Minibinder variants against a Bacillales SMI1/KNR4 family protein

The target was an SMI1/KNR4 family protein from Bacillales, possibly a single domain of it. The site lay across several β-strands and their neighbouring loops, and the binder was a 63-residue minibinder that met it with strands and loops of its own.

Target sequence: MNLENLELLFSIFHDGGVEDIRGTVDGIECTIDIMYLAELIKPQFRGIIVKLIYPAEMFLEDVDTSEIIRDFKELNKLDIEILKTHISEENVKVFCSINGGQSFGYLNVKASEIYIYDPERNPISLEGLKEICNHYWDDFSKRSR

Starting binder sequence: QKRKIERRTVASEEEAYRIAREISEKAPVTVKQFQDGNGVRRVIVLFDNGSPIPEIVVLQIAQ

Co-folded model of the target and the binder:
């Protein structure tokens, strides 16, 4: 169970867009559209690939209607942007804006293992990604003074 | 279920940021701007209060 690692990962993806959600033979894969972080790996990168290994889940609960959206094709039609992440029971709950703030939801995420790749499919360690994230926000704080 | 989402329509981007600034003077917040597929712009003020229950002011900019 990688609950803490999964929560950390989605916290790192603050302001990222969740797109291209799809099933694979062994899990669920998606792309996080997060240029400010990805470009620190390589200037032309715009996103980061996440693979969730079965048993795994990714579904959205709309906070206004309580509608549950599980179909990846429907999820991919939403403009899901990550705002805030926390742990609830066996799931990571990712509070998101939907369609430019028209509505809001919790993206519920569960996985036995997680793998992270750049757009060229090179593996990224969670610790390495955390260090890149910390460096970005430290630099941002210096500019905001 | 508990959430704190206040929604307002404002006349302009300048008004949205004026309100966001006023809020930020009273509490720690993160301010973000979004545009939806219809071109509607929104400024969202997310409170940084440590709660797992989100508290948000949504300032929709009139078109």
């Amino acid at each position: 169970m990688n609950l803490e690692n999964l929560e950390l990962l989605f916290s790192i993806f603050h302001d990222g867009g969740v797109e291209d959600i799809r099933g694979t033979v062994d899990g669920i894969e998606c792309t996080i559209d997060i240029m400010y972080l990805a470009e620190l790996i390589k200037p032309q990168f715009r996103g980061i690939i996440v693979k969730l290994i079965y048993p795994a889940e990714m579904f959205l609960e709309d906070v206004d209607t309580s509608e549950i959206i599980r179909d990846f094709k429907e999820l991919n039609k939403l403009d899901i942007e990550i705002l805030k992440t926390h742990i609830s029971e066996e799931n990571v709950k990712v509070f998101c804006s939907i369609n430019g703030g028209q509505s809001f939801g919790y993206l519920n995420v569960k996985a036995s293992e997680i793998y992270i790749y750049d757009p060229e499919r090179n593996p990224i360690s969670l610790e390495g990604l955390k260090e890149i994230c910390n460096h970005y926000w430290d630099d941002f704080s210096k500019r905001s003074r | 279920q508990k959430r704190k989402i206040e929604r307002r329509t404002v006349a302009s981007e300048e008004e949205a940021y004026r309100i966001a600034r006023e809020i930020s003077e009273k509490a720690p917040v993160t301010v973000k701007q979004f545009q939806d597929g219809n071109g509607v712009r929104r400024v969202i003020v997310l409170f940084d209060n440590g709660s797992p229950i989100p508290e948000i002011v949504v300032l929709q900019i009139a078109q």

Every structure and every effect on binding described here came from computation, not experiment. On the target, the site included Asp15, Glu81, Leu83, Lys84, His86, Phe95, Ser97, Gln102, Phe104 and Tyr106 in strands, with Val63, Asp64 and Asn99 to Gly101 in loops. All mutations were in the binder. Each mutant was made from and compared with the reference, meaning the best design so far, which at first was the starting binder.

Phe34Glu put an acid on the binder's second strand, where the phenyl ring had rested against target Glu81, Ser97 and Gly100. Predicted affinity for the target worsened greatly, and the mutation was dropped. The mutant could not be placed on the target with confidence. Probably the carboxylate gave up nonpolar packing while bringing negative charge close to target Glu81.

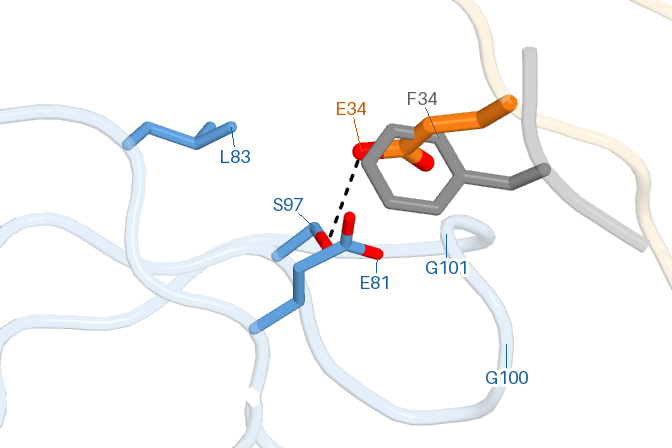
Phe34Glu, with the old side chain in gray, the new one in orange, and target Glu81, Leu83, Ser97 and Gly100 in blue. Each close-up shows one of several predicted models, with close polar atoms joined by dashes; only those that persist from model to model count as bonds in the text.

Phe34Asp replaced the same ring with a shorter acid. The mutation severely compromised predicted affinity, so Phe34 stayed. Again no reliable pose emerged. Two acids of different reach had fared alike, suggesting that negative charge suited this spot poorly at either length.

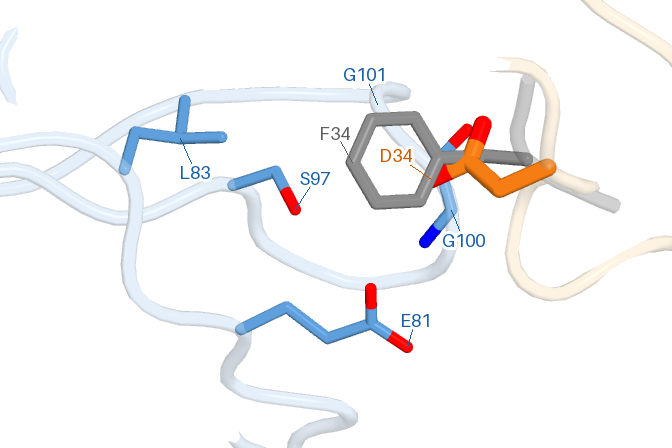
Phe34Asp laid onto the reference pose, near target Glu81, Ser97 and Gly100.

Ile5Thr/Arg7Gly altered the binder's first strand, where Ile5 had leaned on target Phe104 and Arg7 had formed a salt bridge with target Asp64. Predicted affinity for the mutant went down, and the reference stood. Its binding geometry was uncertain. Reduced hydrophobic contact, the missing charge and glycine's flexibility within a strand could each have contributed.

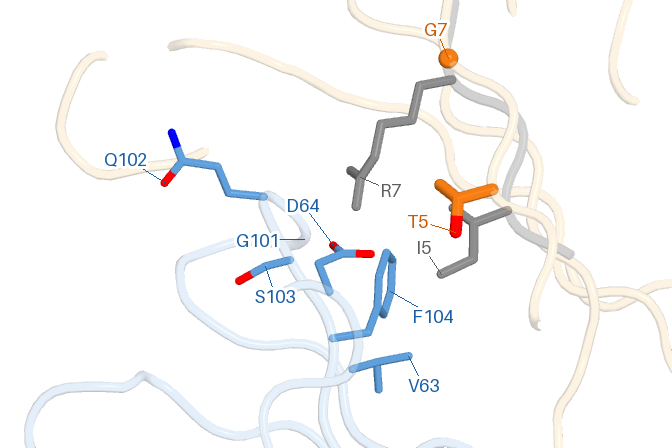
Ile5Thr/Arg7Gly with target Val63, Asp64, Gln102 and Phe104.

Arg42Val changed a third-strand residue that had hydrogen-bonded to the backbone of target Gly100 and lain along Gly101 and Gln102. When evaluated, it hurt modelled binding and was not kept. No dependable pose was obtained, but valine is short and its side chain cannot donate a hydrogen bond, so it probably could not hold this target loop as arginine had.

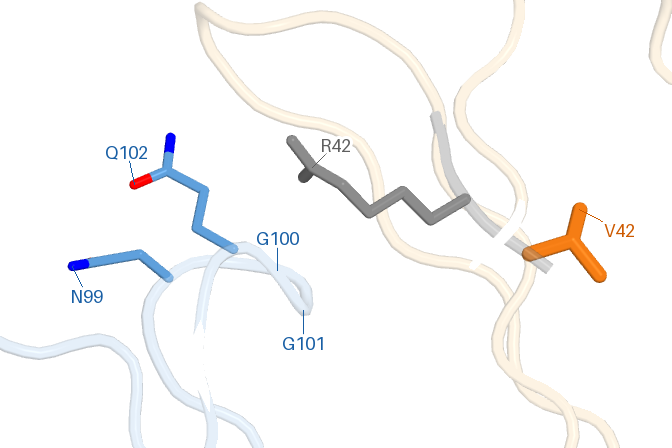
Arg42Val laid onto the reference pose, beside target Asn99 to Gln102.

Ile44Gln/Leu46Glu/Ser51Trp changed the third strand and the loop after it. Binder Ile44 had touched target Phe104, Leu46 had grazed target Leu83, and the Ser51 backbone had hydrogen-bonded to target Lys84. The predicted outcome for engagement of the target was a large loss, leaving the reference in place. The complex could not be modelled confidently. Polar groups facing hydrophobic target residues were a plausible cause, although the bulky tryptophan could also have interfered.

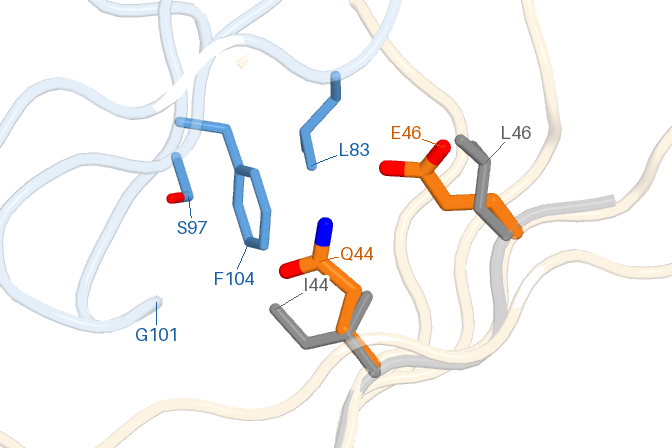
Ile44Gln/Leu46Glu laid onto the reference pose, with target Leu83, Ser97 and Phe104.

Phe34Met exchanged the ring lying against target Glu81, Ser97 and Gly100 for a flexible, uncharged chain. In silico, this raised affinity, and the mutant became the reference. Met34 kept the contacts with target Ser97 and Gly100 but no longer pressed on Glu81. Methionine may have fitted the surface more easily than a rigid ring, without the charge that the acids had brought.

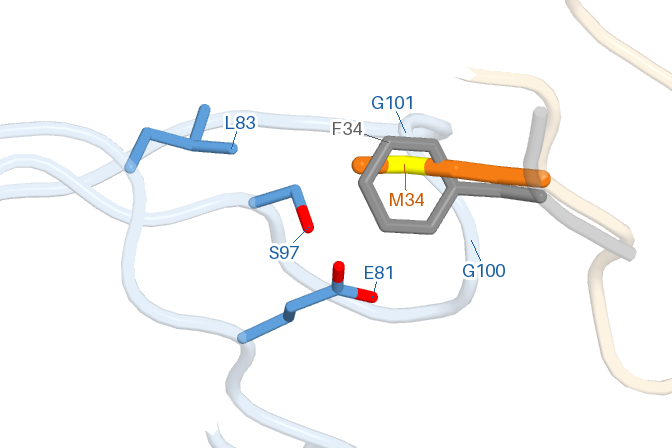
Phe34Met with target Glu81, Ser97 and Gly100.

Arg3Lys/Ile56Leu combined two conservative mutations. Binder Arg3, in the N-terminal loop, had touched target Val63 and hydrogen-bonded to its backbone, while Ile56 on the fourth strand had sat against target Phe95 and Phe104. Computed affinity improved, and both mutations were carried forward. Lys3 and Leu56 kept those same partners, and binder Ile5 renewed its contact with target Phe104. A subtly better fit was possible, but neither mutation could be credited alone.

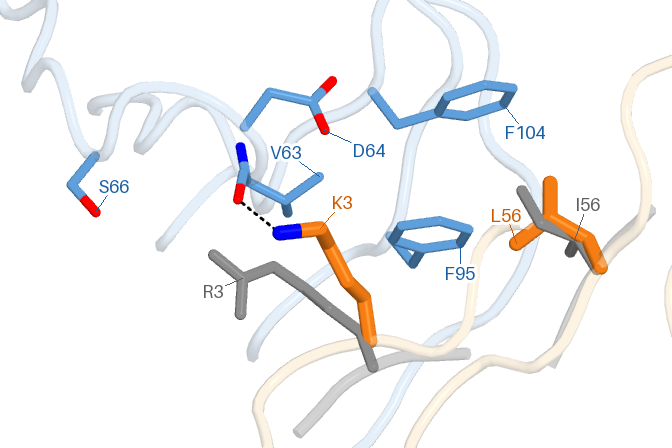
Arg3Lys/Ile56Leu with target Val63, Asp64, Phe95 and Phe104.

Arg7Pro replaced the first-strand arginine that had paired with target Asp64. The mutation was predicted to compromise affinity and was set aside. Pro7 made no lasting contact, and binder Lys3 lost its hold on target Val63, although the backbone of binder Ile5 gained a hydrogen bond to target Asp64. Besides removing the salt bridge, proline probably distorted the strand and shifted the residues before it.

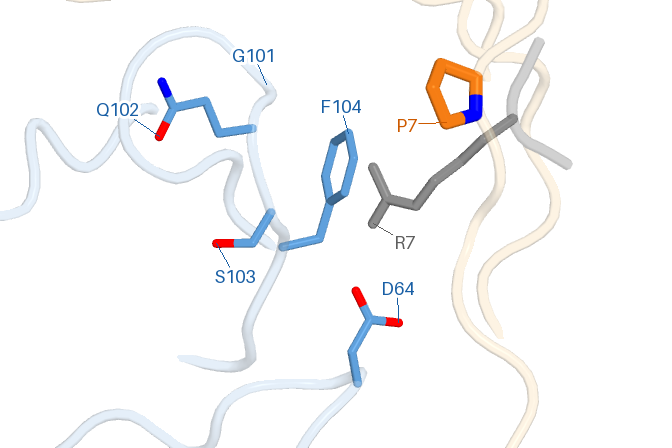
Arg7Pro with target Asp64, Gln102 and Phe104.

Pro52Glu changed a loop residue that had only brushed target His86 and Tyr106. Predicted affinity stayed about the same, and the reference kept its proline. Glu52 settled more fully against target His86, but this contact apparently offered little net benefit.

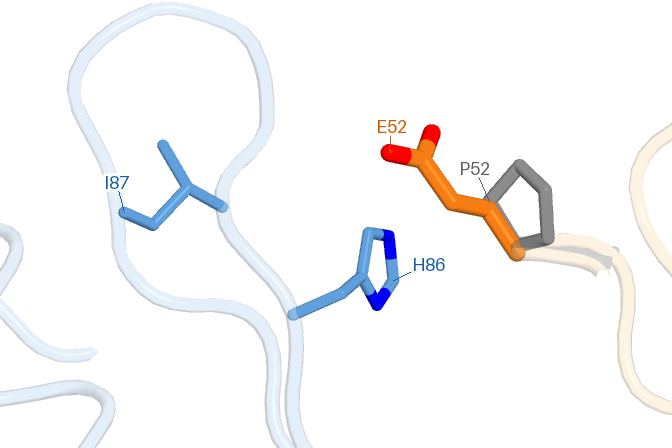
Pro52Glu with target His86 and Ile87.

Leu56Val shortened the fourth-strand side chain that had met target Phe95 and Phe104. On evaluation, it neither clearly helped nor hurt modelled binding, so Leu56 was retained. Val56 still reached both rings, and binder Ile44 came into contact with target Phe104. Neighbouring hydrophobic residues may have compensated for the smaller side chain.

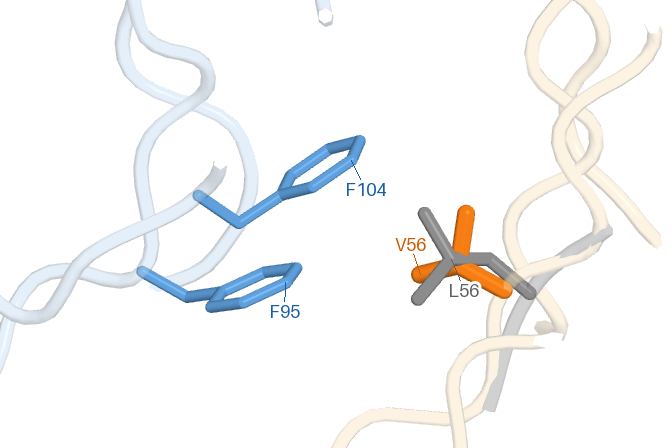
Leu56Val with target Phe95 and Phe104.

Lys2Gly/Leu46Phe/Val58Ile changed the N-terminal loop and the third and fourth strands. Binder Lys2 and Leu46 had made glancing contact with target Tyr106 and Leu83, respectively, and Val58 had rested on target Phe104. The computed outcome for engagement was a large loss, and none of the mutations was kept. No trustworthy pose was available to explain it. The larger side chains might have crowded the interface, though a cost from the glycine could not be excluded.

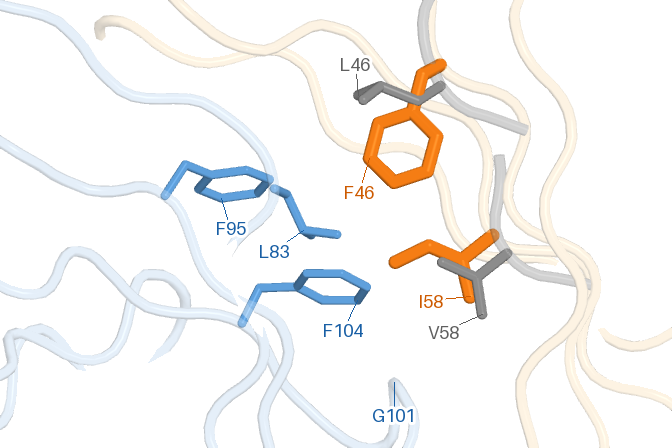
Leu46Phe/Val58Ile with target Leu83, Phe95 and Phe104.

Lys3Pro/Arg18Glu/Gln35Glu replaced the lysine that had touched and hydrogen-bonded to target Val63, a helix arginine with no stable target contact, and a second-strand glutamine that had skimmed target Gly100. In silico, affinity rose, and this mutant became the reference. Pro3 gave up the hydrogen bond but nestled against target Val63, Phe95 and Tyr106, while the glutamates made no new contacts. The wider nonpolar packing was a plausible explanation, but its effect was not separated from the shift in the binder's charge.

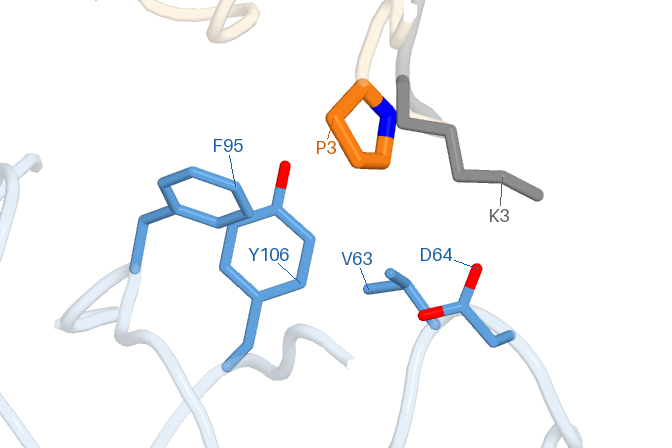
Lys3Pro with target Val63, Phe95 and Tyr106.

Ile5Lys/Ser51Leu altered the first-strand contact with target Phe104 and the loop residue whose backbone had bonded to target Lys84. Predicted affinity worsened, and the reference was unchanged. Lys5 still touched target Phe104 and added a salt bridge to target Asp64, while Leu51 kept the backbone bond. Binder Arg7 gained a hydrogen bond to the backbone of target Gln102, but Pro3 lost contact with target Tyr106. The contacts did not clearly explain the result; burying charge beside an aromatic ring may have cost more than the new bonds returned.

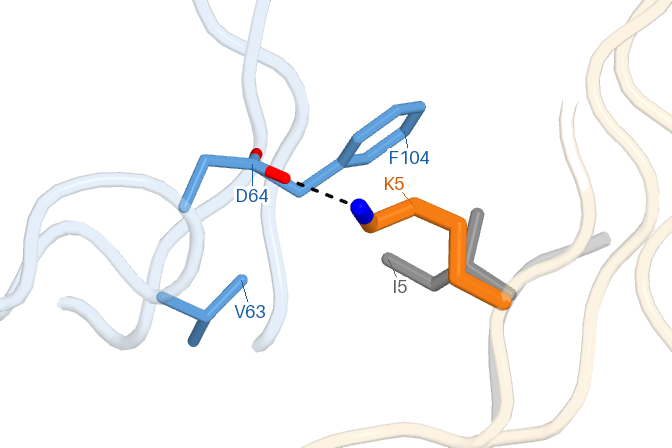
Ile5Lys with target Val63, Asp64 and Phe104.

Pro54Val/Val58Met changed a loop proline lying against target Phe95 and Tyr106 and a fourth-strand valine lying against target Phe104. The mutations largely spared predicted affinity but were not adopted. Val54 touched only target Phe95, while Met58 stayed on target Phe104 and was joined there by binder Ile44. Small gains and losses in packing may have cancelled.

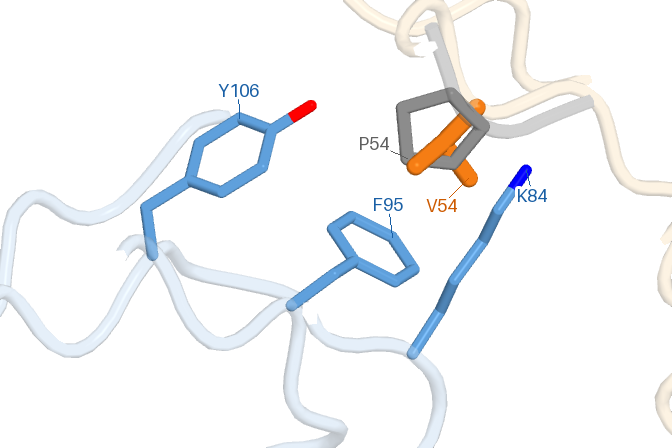
Pro54Val with target Lys84, Phe95 and Tyr106.

Lys32Tyr/Met34Leu/Arg42Asn changed the second and third strands. Binder Lys32 had formed salt bridges with target Asp15 and Glu81 and touched Leu83, Met34 had met target Ser97 and Gly100, and Arg42 had run along target Gly100 to Gln102. Predicted affinity went down, and the mutant was discarded. Tyr32 lay against target Asp15 and Leu83, Leu34 touched target Glu81 and Gly100, and Asn42 kept only the hydrogen bond to target Gly100. New hydrogen bonds joined binder Arg7 to target Gly101 and Gln102, and binder Asp36 to target Gln102. These apparently did not make up for the lost salt bridges and loop packing, though no single mutation could be blamed.

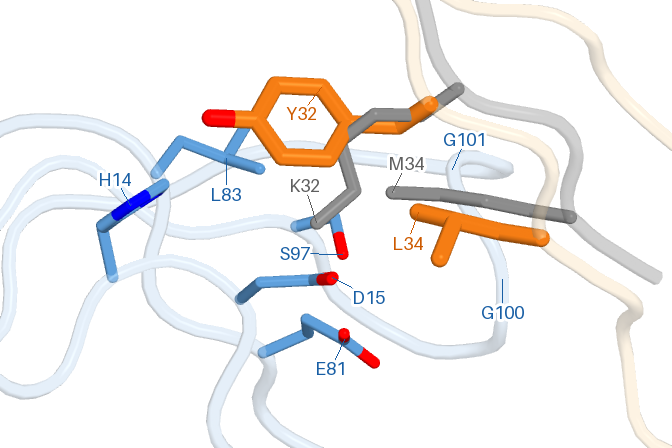
Lys32Tyr/Met34Leu with target Asp15, Glu81, Leu83, Ser97 and Gly100.

Thr30Asn/Asp36Thr/Arg42Ser involved the same two strands. Binder Thr30 had lightly touched target His14, Asp36 had rested on target Asn99, and Arg42 had held target Gly100 to Gln102. Evaluated together, the mutations greatly hurt modelled binding and were rejected. Asn30 and Thr36 had no persistent contacts, and Ser42 kept just the bond to the backbone of target Gly100. Binder Arg7 gained hydrogen bonds to target Gly101 and Gln102, and Ile44 met target Phe104. A looser grip on the target loop would fit the other replacements of Arg42, although the accompanying mutations may have added to the loss.

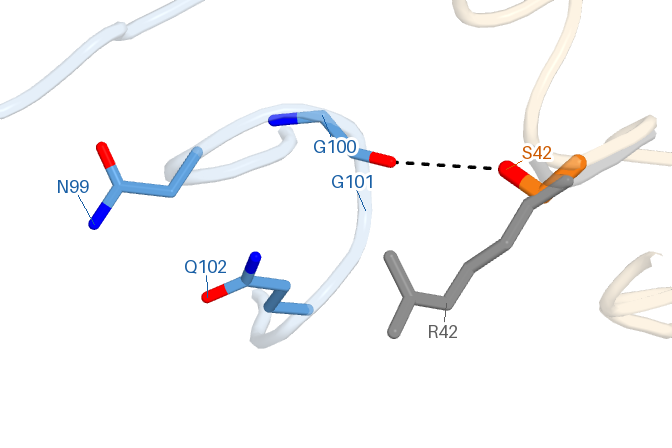
Arg42Ser with target Asn99 to Gln102.

Asp36Asn removed the charge from the second-strand residue resting on target Asn99. The predicted outcome for engagement was essentially no change, and Asp36 stayed. Asn36 kept that contact and added a hydrogen bond to target Gln102, suggesting that the charge was dispensable and the extra bond brought little net gain.

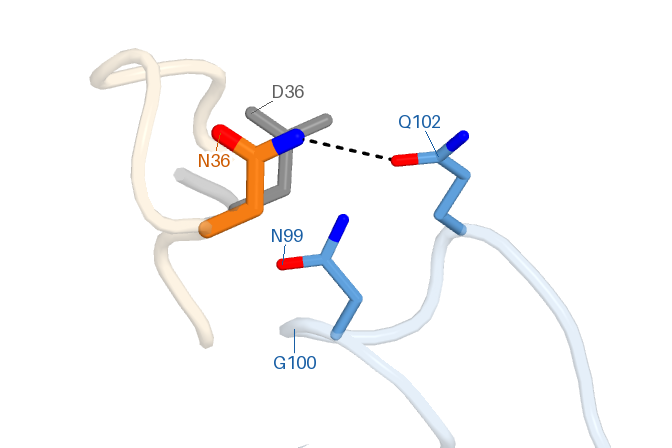
Asp36Asn with target Asn99, Gly100 and Gln102.

The best design overall differed from the start by Arg3Pro/Arg18Glu/Phe34Met/Gln35Glu/Ile56Leu. It was predicted to bind far better than the starting binder, and its interface was modelled with confidence.

Final binder sequence: QKPKIERRTVASEEEAYEIAREISEKAPVTVKQMEDGNGVRRVIVLFDNGSPIPELVVLQIAQ

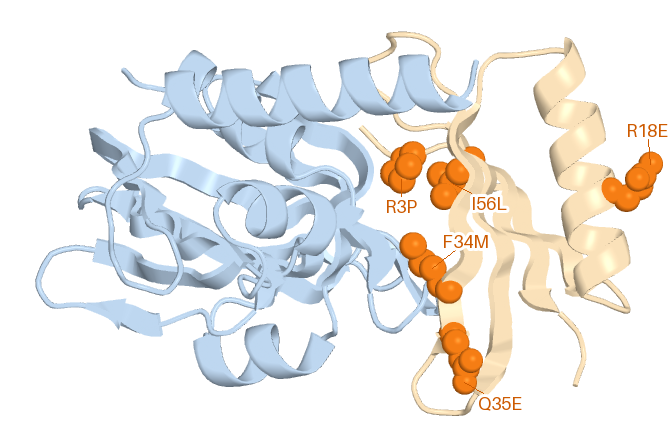
The final complex, with the target in pale blue, the binder in pale orange, and side chains that differ from the start as orange spheres.

Overall, the predictions favoured a binder that covered target Val63, Phe95, Phe104 and Tyr106 with modestly sized nonpolar side chains, supplied here by Pro3, Ile5, Pro54, Leu56 and Val58. Valine at binder position 56 was tolerated, as was valine at 54 together with methionine at 58. At binder position 34, facing target Ser97 and Gly100, methionine was preferred to phenylalanine. Around this packing, the favoured designs kept long, positively charged side chains: Arg7 for target Asp64, Lys32 for target Asp15 and Glu81, and Arg42 for target Gly100 to Gln102. Binder positions 36 and 52 accepted asparagine and glutamate, respectively.

The predictions argued against acids at binder position 34, proline at 7 and short side chains at 42. From combined mutations only, they also cautioned against polar or charged residues at 5, 44 and 46, aromatic bulk at 46, and loss of the positive charge at 32. Additional hydrogen bonds did not reliably improve predicted binding, and the favoured designs preserved both the nonpolar packing and the salt bridges around it.